A histidine at the end of a strand stood out in this site, a ring able both to form hydrogen bonds and to stack against nonpolar groups. It belonged to the target, a GCN5-related N-acetyltransferase from Cyanophyceae.

Target sequence: MQRHFAQLNNGTGLWAIALKDSREIVGTIILIQLRDEKENLTQDYEIGWHLKKSAWGKGYATEAAKAILDYGFNTLKLPVIYAIARSENVRSLRVIQRLGMIPIGRTNRYYKMELEMFKLEAPKEQTHE

Starting minibinder, 63 residues: MLLRPSDFTNKELKDYADDLIESIKTDPEERFQSKTIFRALMRVMRKNGIPDEEIEAFLKEVQ

Backbone model:
Amino acid sequence: MQRHFAQLNNGTGLWAIALKDSREIVGTIILIQLRDEKENLTQDYEIGWHLKKSAWGKGYATEAAKAILDYGFNTLKLPVIYAIARSENVRSLRVIQRLGMIPIGRTNRYYKMELEMFKLEAPKEQTHE
Amino acid sequence: MLLRPSDFTNKELKDYADDLIESIKTDPEERFQSKTIFRALMRVMRKNGIPDEEIEAFLKEVQ
């Protein structure tokens, strides 16, 4: 077990996105368990992010999300990771698209509102060929 | 560069909570995601030992 990753498995999967030079925090990224309509934790994980407006348009959310997806698939061994967004949040939808996440429809099972839902399945294990 | 909550001071966590509150209040398009992040941040702050009364004060700001 990797000791520095144990905290992330307990529902505290939050990171800051920081600039390398200044360590200025420009955003946040999460990988957390979804809660159903009764607020019970499910086994399904959601990736999400927020950037300060000054950091928009620089690729930071995509870069951070790729790193967290890799961690979720390869370290946490998650079979699938979800993203959920309002249809009006065009910036988030563009990042979701760049990540290659697949739309799976609208849902009202999470957050008690109708939202667009997306998934990315873990890459299949490579066989030696 | 991704930083974990354990890499932050409680002041830094609180400062970011204030940024999220501002986003929730002023940006309808980001409000849902800002609230989602805000809730996760409150759980982290609580685990880091920030007192419940301070957590409740932050929560009241977005109600």
């Amino acid at each position: 077990m990797q000791r520095h990753f144990a905290q992330l498995n307990n529902g505290t999967g939050l990171w800051a996105i920081a600039l390398k030079d200044s360590r200025e925090i420009v955003g946040t990224i999460i990988l957390i368990q979804l809660r159903d309509e009764k607020e019970n934790l499910t086994q399904d994980y959601e990736i999400g992010w927020h950037l300060k407006k000054s950091a928009w348009g620089k690729g930071y959310a995509t870069e951070a999300a790729k790193a967290i997806l890799d961690y979720g698939f390869n370290t946490l061994k998650l079979p699938v990771i979800y993203a959920i967004a309002r249809s009006e949040n065009v910036r988030s939808l563009r990042v979701i698209q760049r990540l290659g996440m697949i739309p799976i429809g609208r849902t009202n099972r999470y957050y008690k509102m109708e939202l667009e839902m997306f998934k990315l399945e873990a890459p299949k294990e490579q066989t030696h060929e | 560069m991704l930083l974990r909550p354990s890499d932050f001071t409680n002041k830094e966590l609180k400062d970011y909570a204030d940024d999220l509150i501002e986003s929730i209040k002023t940006d309808p398009e980001e409000r849902f995601q800002s609230k989602t992040i805000f809730r996760a941040l409150m759980r982290v702050m609580r685990k880091n030992g920030i007192p419940d009364e301070e957590i409740e004060a932050f929560l009241k700001e977005v109600q």

Every structure and every reported effect on binding was a computational prediction, not an experimental measurement.

That histidine, target H50, met Y16, L20 and S23 of the binder's first helix. The binder's opening strand paired with the backbone of target A16 and A18, while its second helix set F32 among target I84, R86, Y111, M113 and L115. Each candidate was made from the working design, the best so far, and compared with it.

The first candidate, V44Y, ranked about level with the start and was not kept. Valine in the second helix had rested against target L14, whereas the larger tyrosine found no lasting partner. That contact apparently mattered little.

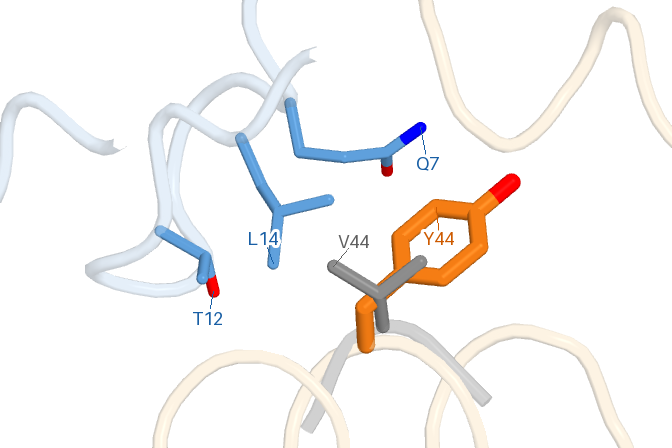
Binder change V44Y is shown with target Q7, T12 and L14, with the old side chain gray, the new one orange and target residues blue. In every panel, a dashed line is a polar contact in that particular model; the text goes by what most predictions agree on, which may be fewer bonds.

S23Y was predicted to bind worse, so serine stayed in the first helix. Its small hydroxyl group had hydrogen-bonded to target H50, and tyrosine merely leaned on the ring. The second helix also lost contacts with target N89, W56 and L14, suggesting that the added bulk disturbed the fit beyond the missing bond.

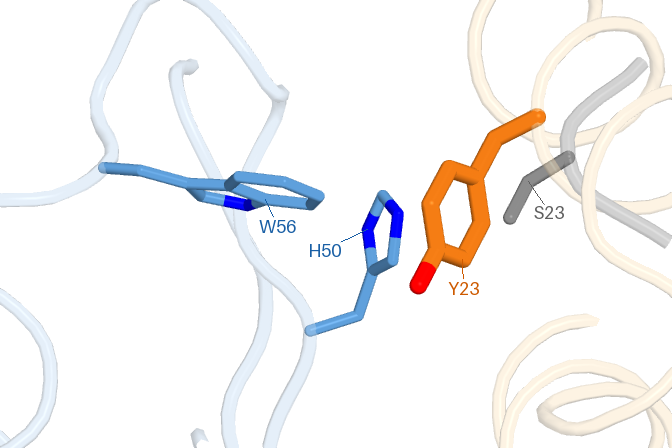
Binder change S23Y is shown with target H50 and W56.

L2W+E29H+A40I+V44I left predicted binding about the same and was set aside. The binder shifted, and on its strand W2 kept target W15 and I68 but exchanged I17 and A64 for Y71. In the second helix, I40 settled against target L14 and I32, H29 lost the backbone hydrogen bond to target N89, and I44 had no stable contact. Gains and losses may have cancelled.

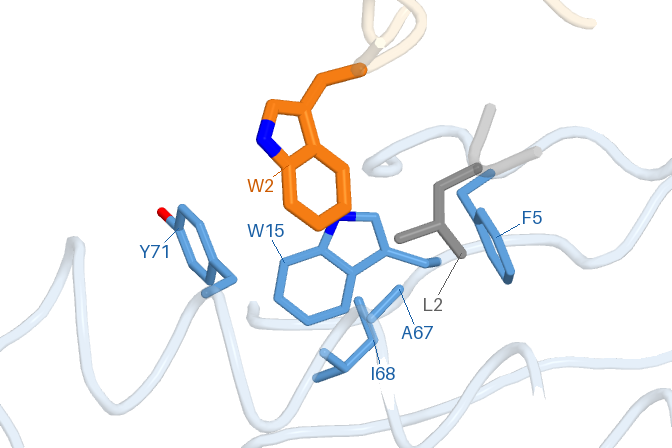
Binder change L2W is shown with target W15, I68 and Y71, the old binder overlaid on the new pose.

R39L was predicted to be harmless but no help, and was not adopted. This second-helix arginine had only grazed target Y111, and leucine made no persistent contact, so the added hydrophobic surface probably had nothing to cover.

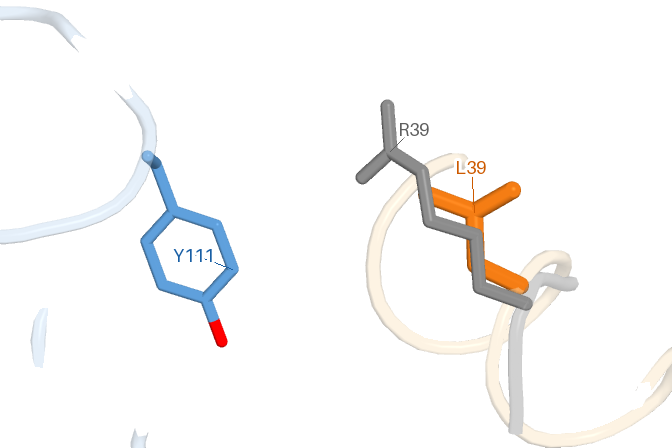
Binder change R39L is shown with target Y111.

D27R came out ahead in the prediction and entered the working design. Aspartate, in the loop between the helices, had formed a salt bridge with target K53. Arginine instead lay against target W56 and hydrogen-bonded to target H50 and the backbone of L51, while binder Y16 and S23 gained close contact with the histidine. Arginine's reach and flat, hydrogen-donating tip plausibly outweighed both the lost bridge and the nearby positive charge of target R91.

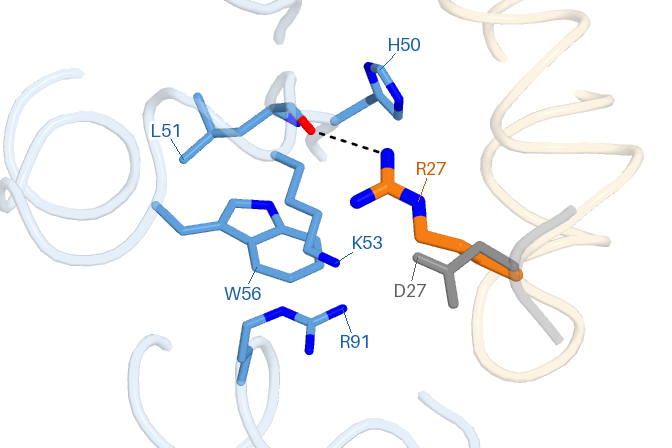
Binder change D27R is shown with target H50, L51, K53, W56 and R91.

M1W+E12W ranked lower and was dropped. At the binder's tip, W1 kept methionine's backbone bond to target A18 and its contact with target K20. In the first helix, W12 pressed on target I25, which glutamate had only brushed. Elsewhere, binder P5 left target L14, and hydrogen bonds to target R23 and E46 disappeared, although other contacts formed. The large rings may have unsettled their neighbours, but neither could be blamed alone.

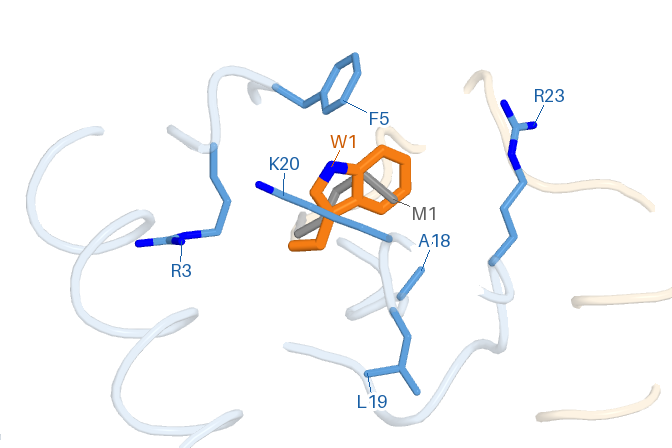
Binder change M1W is shown with target A18, K20 and R23.

F8L was predicted to stabilize the complex and was carried forward. In the loop after the binder's strand, phenylalanine had touched target A16, A18, R23 and I25, of which leucine kept only A16. However, binder M1 now rested against target A18, and binder L3 reached target R23. The smaller side chain may have let the strand settle closer.

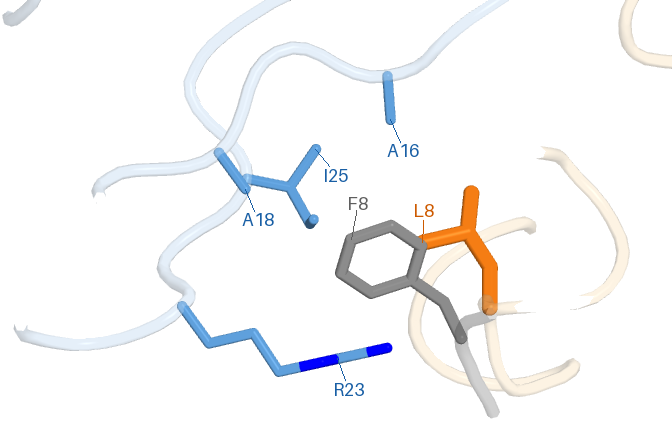
Binder change F8L is shown with target A16, A18, R23 and I25.

R4N+S34E+I37N+L41F was predicted to bind far worse and was discarded. In the second helix, I37 had nestled against target I30, W49 and H50, and asparagine retained only I30. Binder E34 moved against target H50 as binder Y16 lost contacts there. New hydrogen bonds from loop residue N4 to target Q7 and N10 did not compensate, nor did F41 lying on target L14 and T28. A polar amide in a largely nonpolar spot was a plausible cause, though I37N was not tested alone.

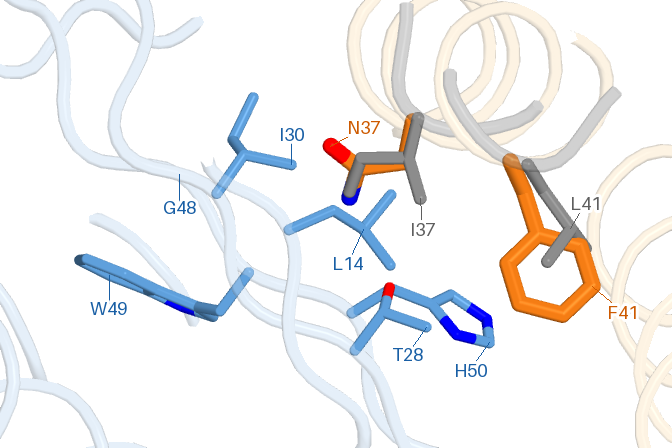
Binder changes I37N+L41F are shown with target L14, T28, I30, W49 and H50.

With L3M, the ranking hardly moved, and leucine remained. Methionine preserved the strand's backbone bond to target A16 and its contact with target A18, as one might expect where pairing runs through the main chain. Binder positions 3, 7 and 12 all lost their hold on target R23 at no evident cost.

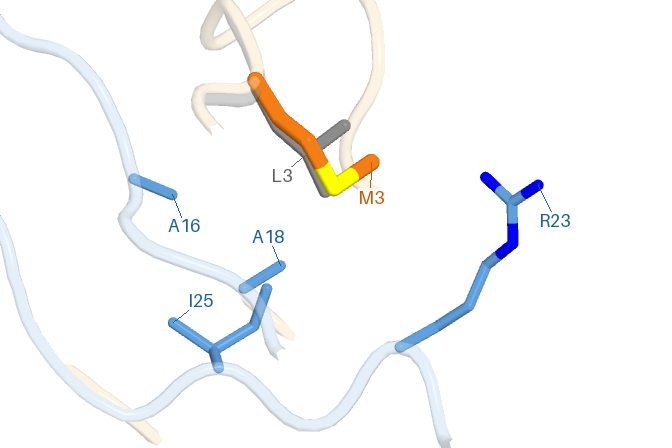
Binder change L3M is shown with target A16, A18, R23 and I25.

A40V was predicted to be helpful and joined the working design. Alanine in the second helix had scarcely reached target L14. Valine sat firmly against it, and neighbouring binder L41 made contact too. The two extra methyl groups probably filled a gap over this hydrophobic part of the target's strand.

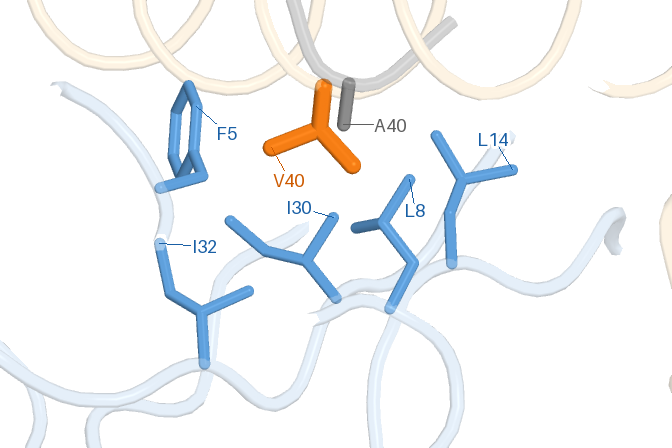
Binder change A40V is shown with target L14, I30 and I32.

L2I+L8M+T36F+K47H came out far behind in the prediction and was rejected. On the strand, I2 lost target I17, while loop residue M8 added target I25. In the second helix, H47 skimmed target R3, and F36 extended beyond threonine's partner, target Y111, to I30 and I32. Meanwhile binder F32 came away from target I84, A85 and R86. The new ring, one helical turn away, may have displaced it, though the grouped changes left the cause uncertain.

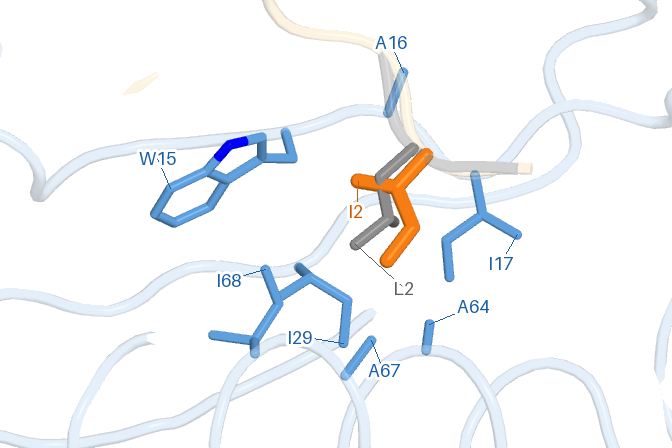
Binder change L2I is shown with target W15, I17, A64 and I68.

L3E+L8I+D19E+R27K ranked about even with the working design and did not replace it. The binder shifted, and its strand lost the backbone pairing with target A16 and A18. Binder E19 touched target K52 without the earlier salt bridge, and K27 gave up target W56. In return, binder I8 and E12 met target I25, Y16 met target V26, and Q33 bonded to target S92. These contacts did not readily explain why so many losses were tolerated.

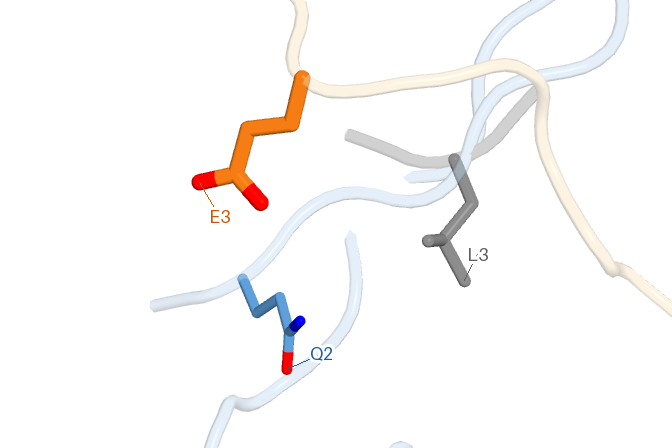
Binder change L3E is shown with target Q2, the old binder overlaid on the new pose.

Q33M+S34A was predicted to bind better, and both second-helix changes were kept. Glutamine had hydrogen-bonded to target N89 and the backbone of target I84, whereas methionine lay over target G48. Position 34 stayed at the fringe of target H50. Glycine leaves a strand's surface open, and a flexible nonpolar chain may have covered it without the cost of stripping water from an amide. The contribution of each change remained unresolved.

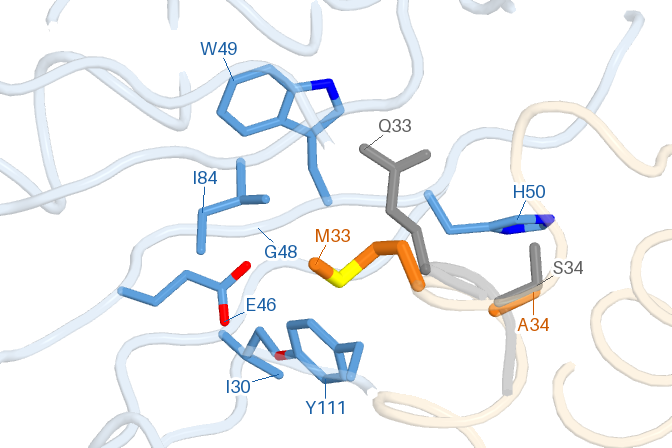
Binder changes Q33M+S34A are shown with target G48, H50 and I84.

R4P made no appreciable difference to the prediction and was left out. Arginine and proline alike only brushed target W15 from this loop position. Binder E29 and E30 gained salt bridges to target R91, with no apparent benefit.

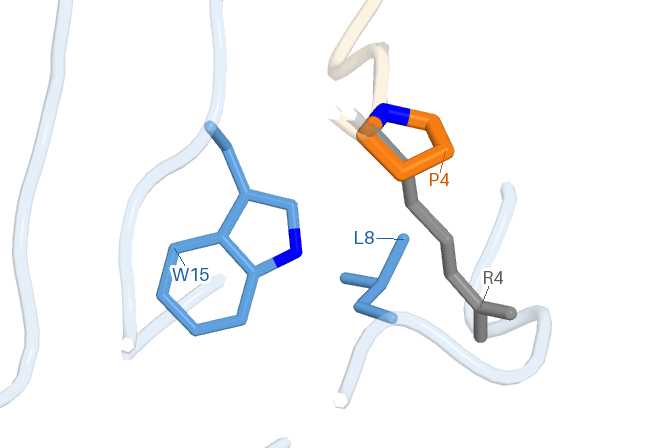
Binder change R4P is shown with target L8 and W15.

K25R ranked neither clearly higher nor lower, so lysine stayed. Neither side chain engaged the target consistently from this first-helix position, and exchanging one positive charge for another presumably altered little. Binder L8 slipped off target I25 without a noticeable penalty.

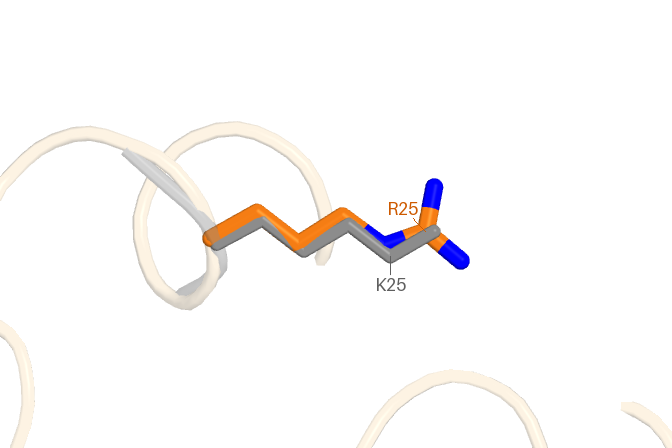
Binder change K25R is shown with no target residue near enough to draw.

D7Q+Y16E+T36V+K47R ranked higher and became the working design. In the first helix, E16 kept target I25 and T28 but surrendered tyrosine's contacts with target G27, H50 and K52. Binder Q7 preserved the loop's backbone bond to target R23, V36 stayed on target Y111, and R47 had no regular partner. Along the second helix, E29 bonded to target N89, E30 met target W56, and V40 met target I30. Trading threonine's hydroxyl for a methyl may have helped seat that helix, but no single change could be credited.

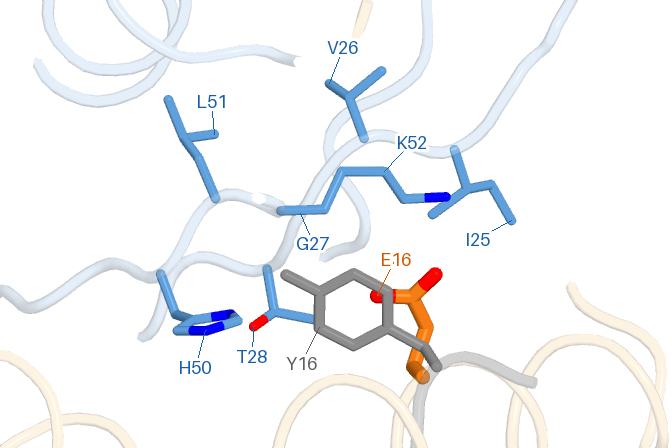
Binder change Y16E is shown with target I25, G27, T28, H50 and K52.

R39K+R47E was predicted to bind about as well as the working design and was passed over. Position 39 remained free of the target, and E47, farther along the second helix, just grazed target Q7. Binder R43 came near the similarly charged target R35, without evident harm.

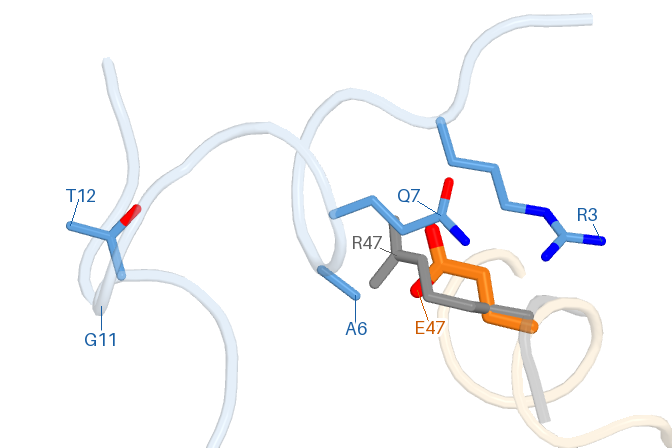
Binder change R47E is shown with target R3, Q7 and T12.

R47E alone was predicted to be neutral, and arginine was retained. Neither residue held a lasting contact, which probably explained why even a charge reversal had so little effect.

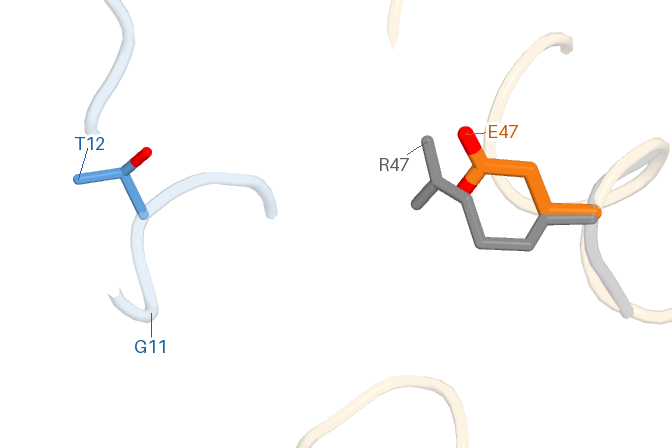
Binder change R47E is shown with target G11 and T12.

The best design overall carried D7Q+F8L+Y16E+D27R+Q33M+S34A+T36V+A40V+K47R. It was predicted to bind far better than the start, and its interface was modelled with confidence.

Final sequence: MLLRPSQLTNKELKDEADDLIESIKTRPEERFMAKVIFRVLMRVMRRNGIPDEEIEAFLKEVQ

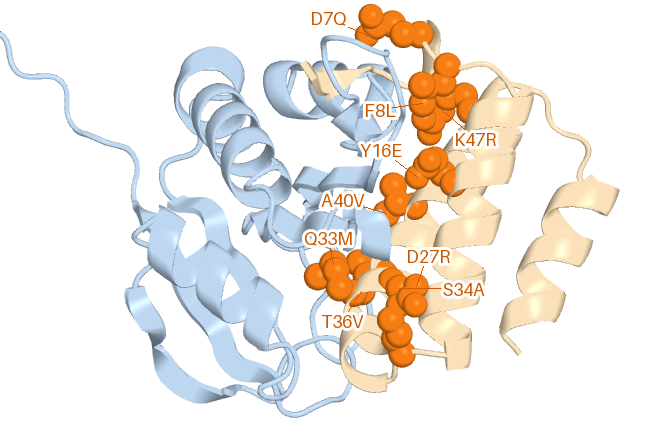
The whole final complex is shown with the target pale blue, the binder pale orange and side chains that differ from the start as orange spheres.

The predictions favored a second helix with a nonpolar face of well-matched side chains. Binder F32 sat among target I84, R86, Y111, M113 and L115, with M33 over target G48 and V36 on target Y111. Binder I37 lay against target I30, W49 and H50, and V40 covered target L14, I30 and I32. Of these, only valine at position 40 showed its predicted benefit as a single change.

Elsewhere, they favored a small hydrogen-bonding residue at binder position 23 beside target H50, arginine at 27 against target W56, and leucine over phenylalanine at 8. The opening strand paired with target A16 and A18 and placed L2 among target W15, I17, A64 and I68, although one shifted candidate held its rank without that pairing. Binder positions 25, 39, 44 and 47 were indifferent to the single changes tried.

The predictions argued against tyrosine at binder position 23. Less certainly, because the changes came in groups, they also disfavored a polar residue at 37, a large ring at 36 and tryptophans at 1 and 12 together. Several lower-ranked candidates gained contacts at the changed residue while losing others elsewhere, so the favored side chains seemed to be those that fitted without dislodging their neighbours.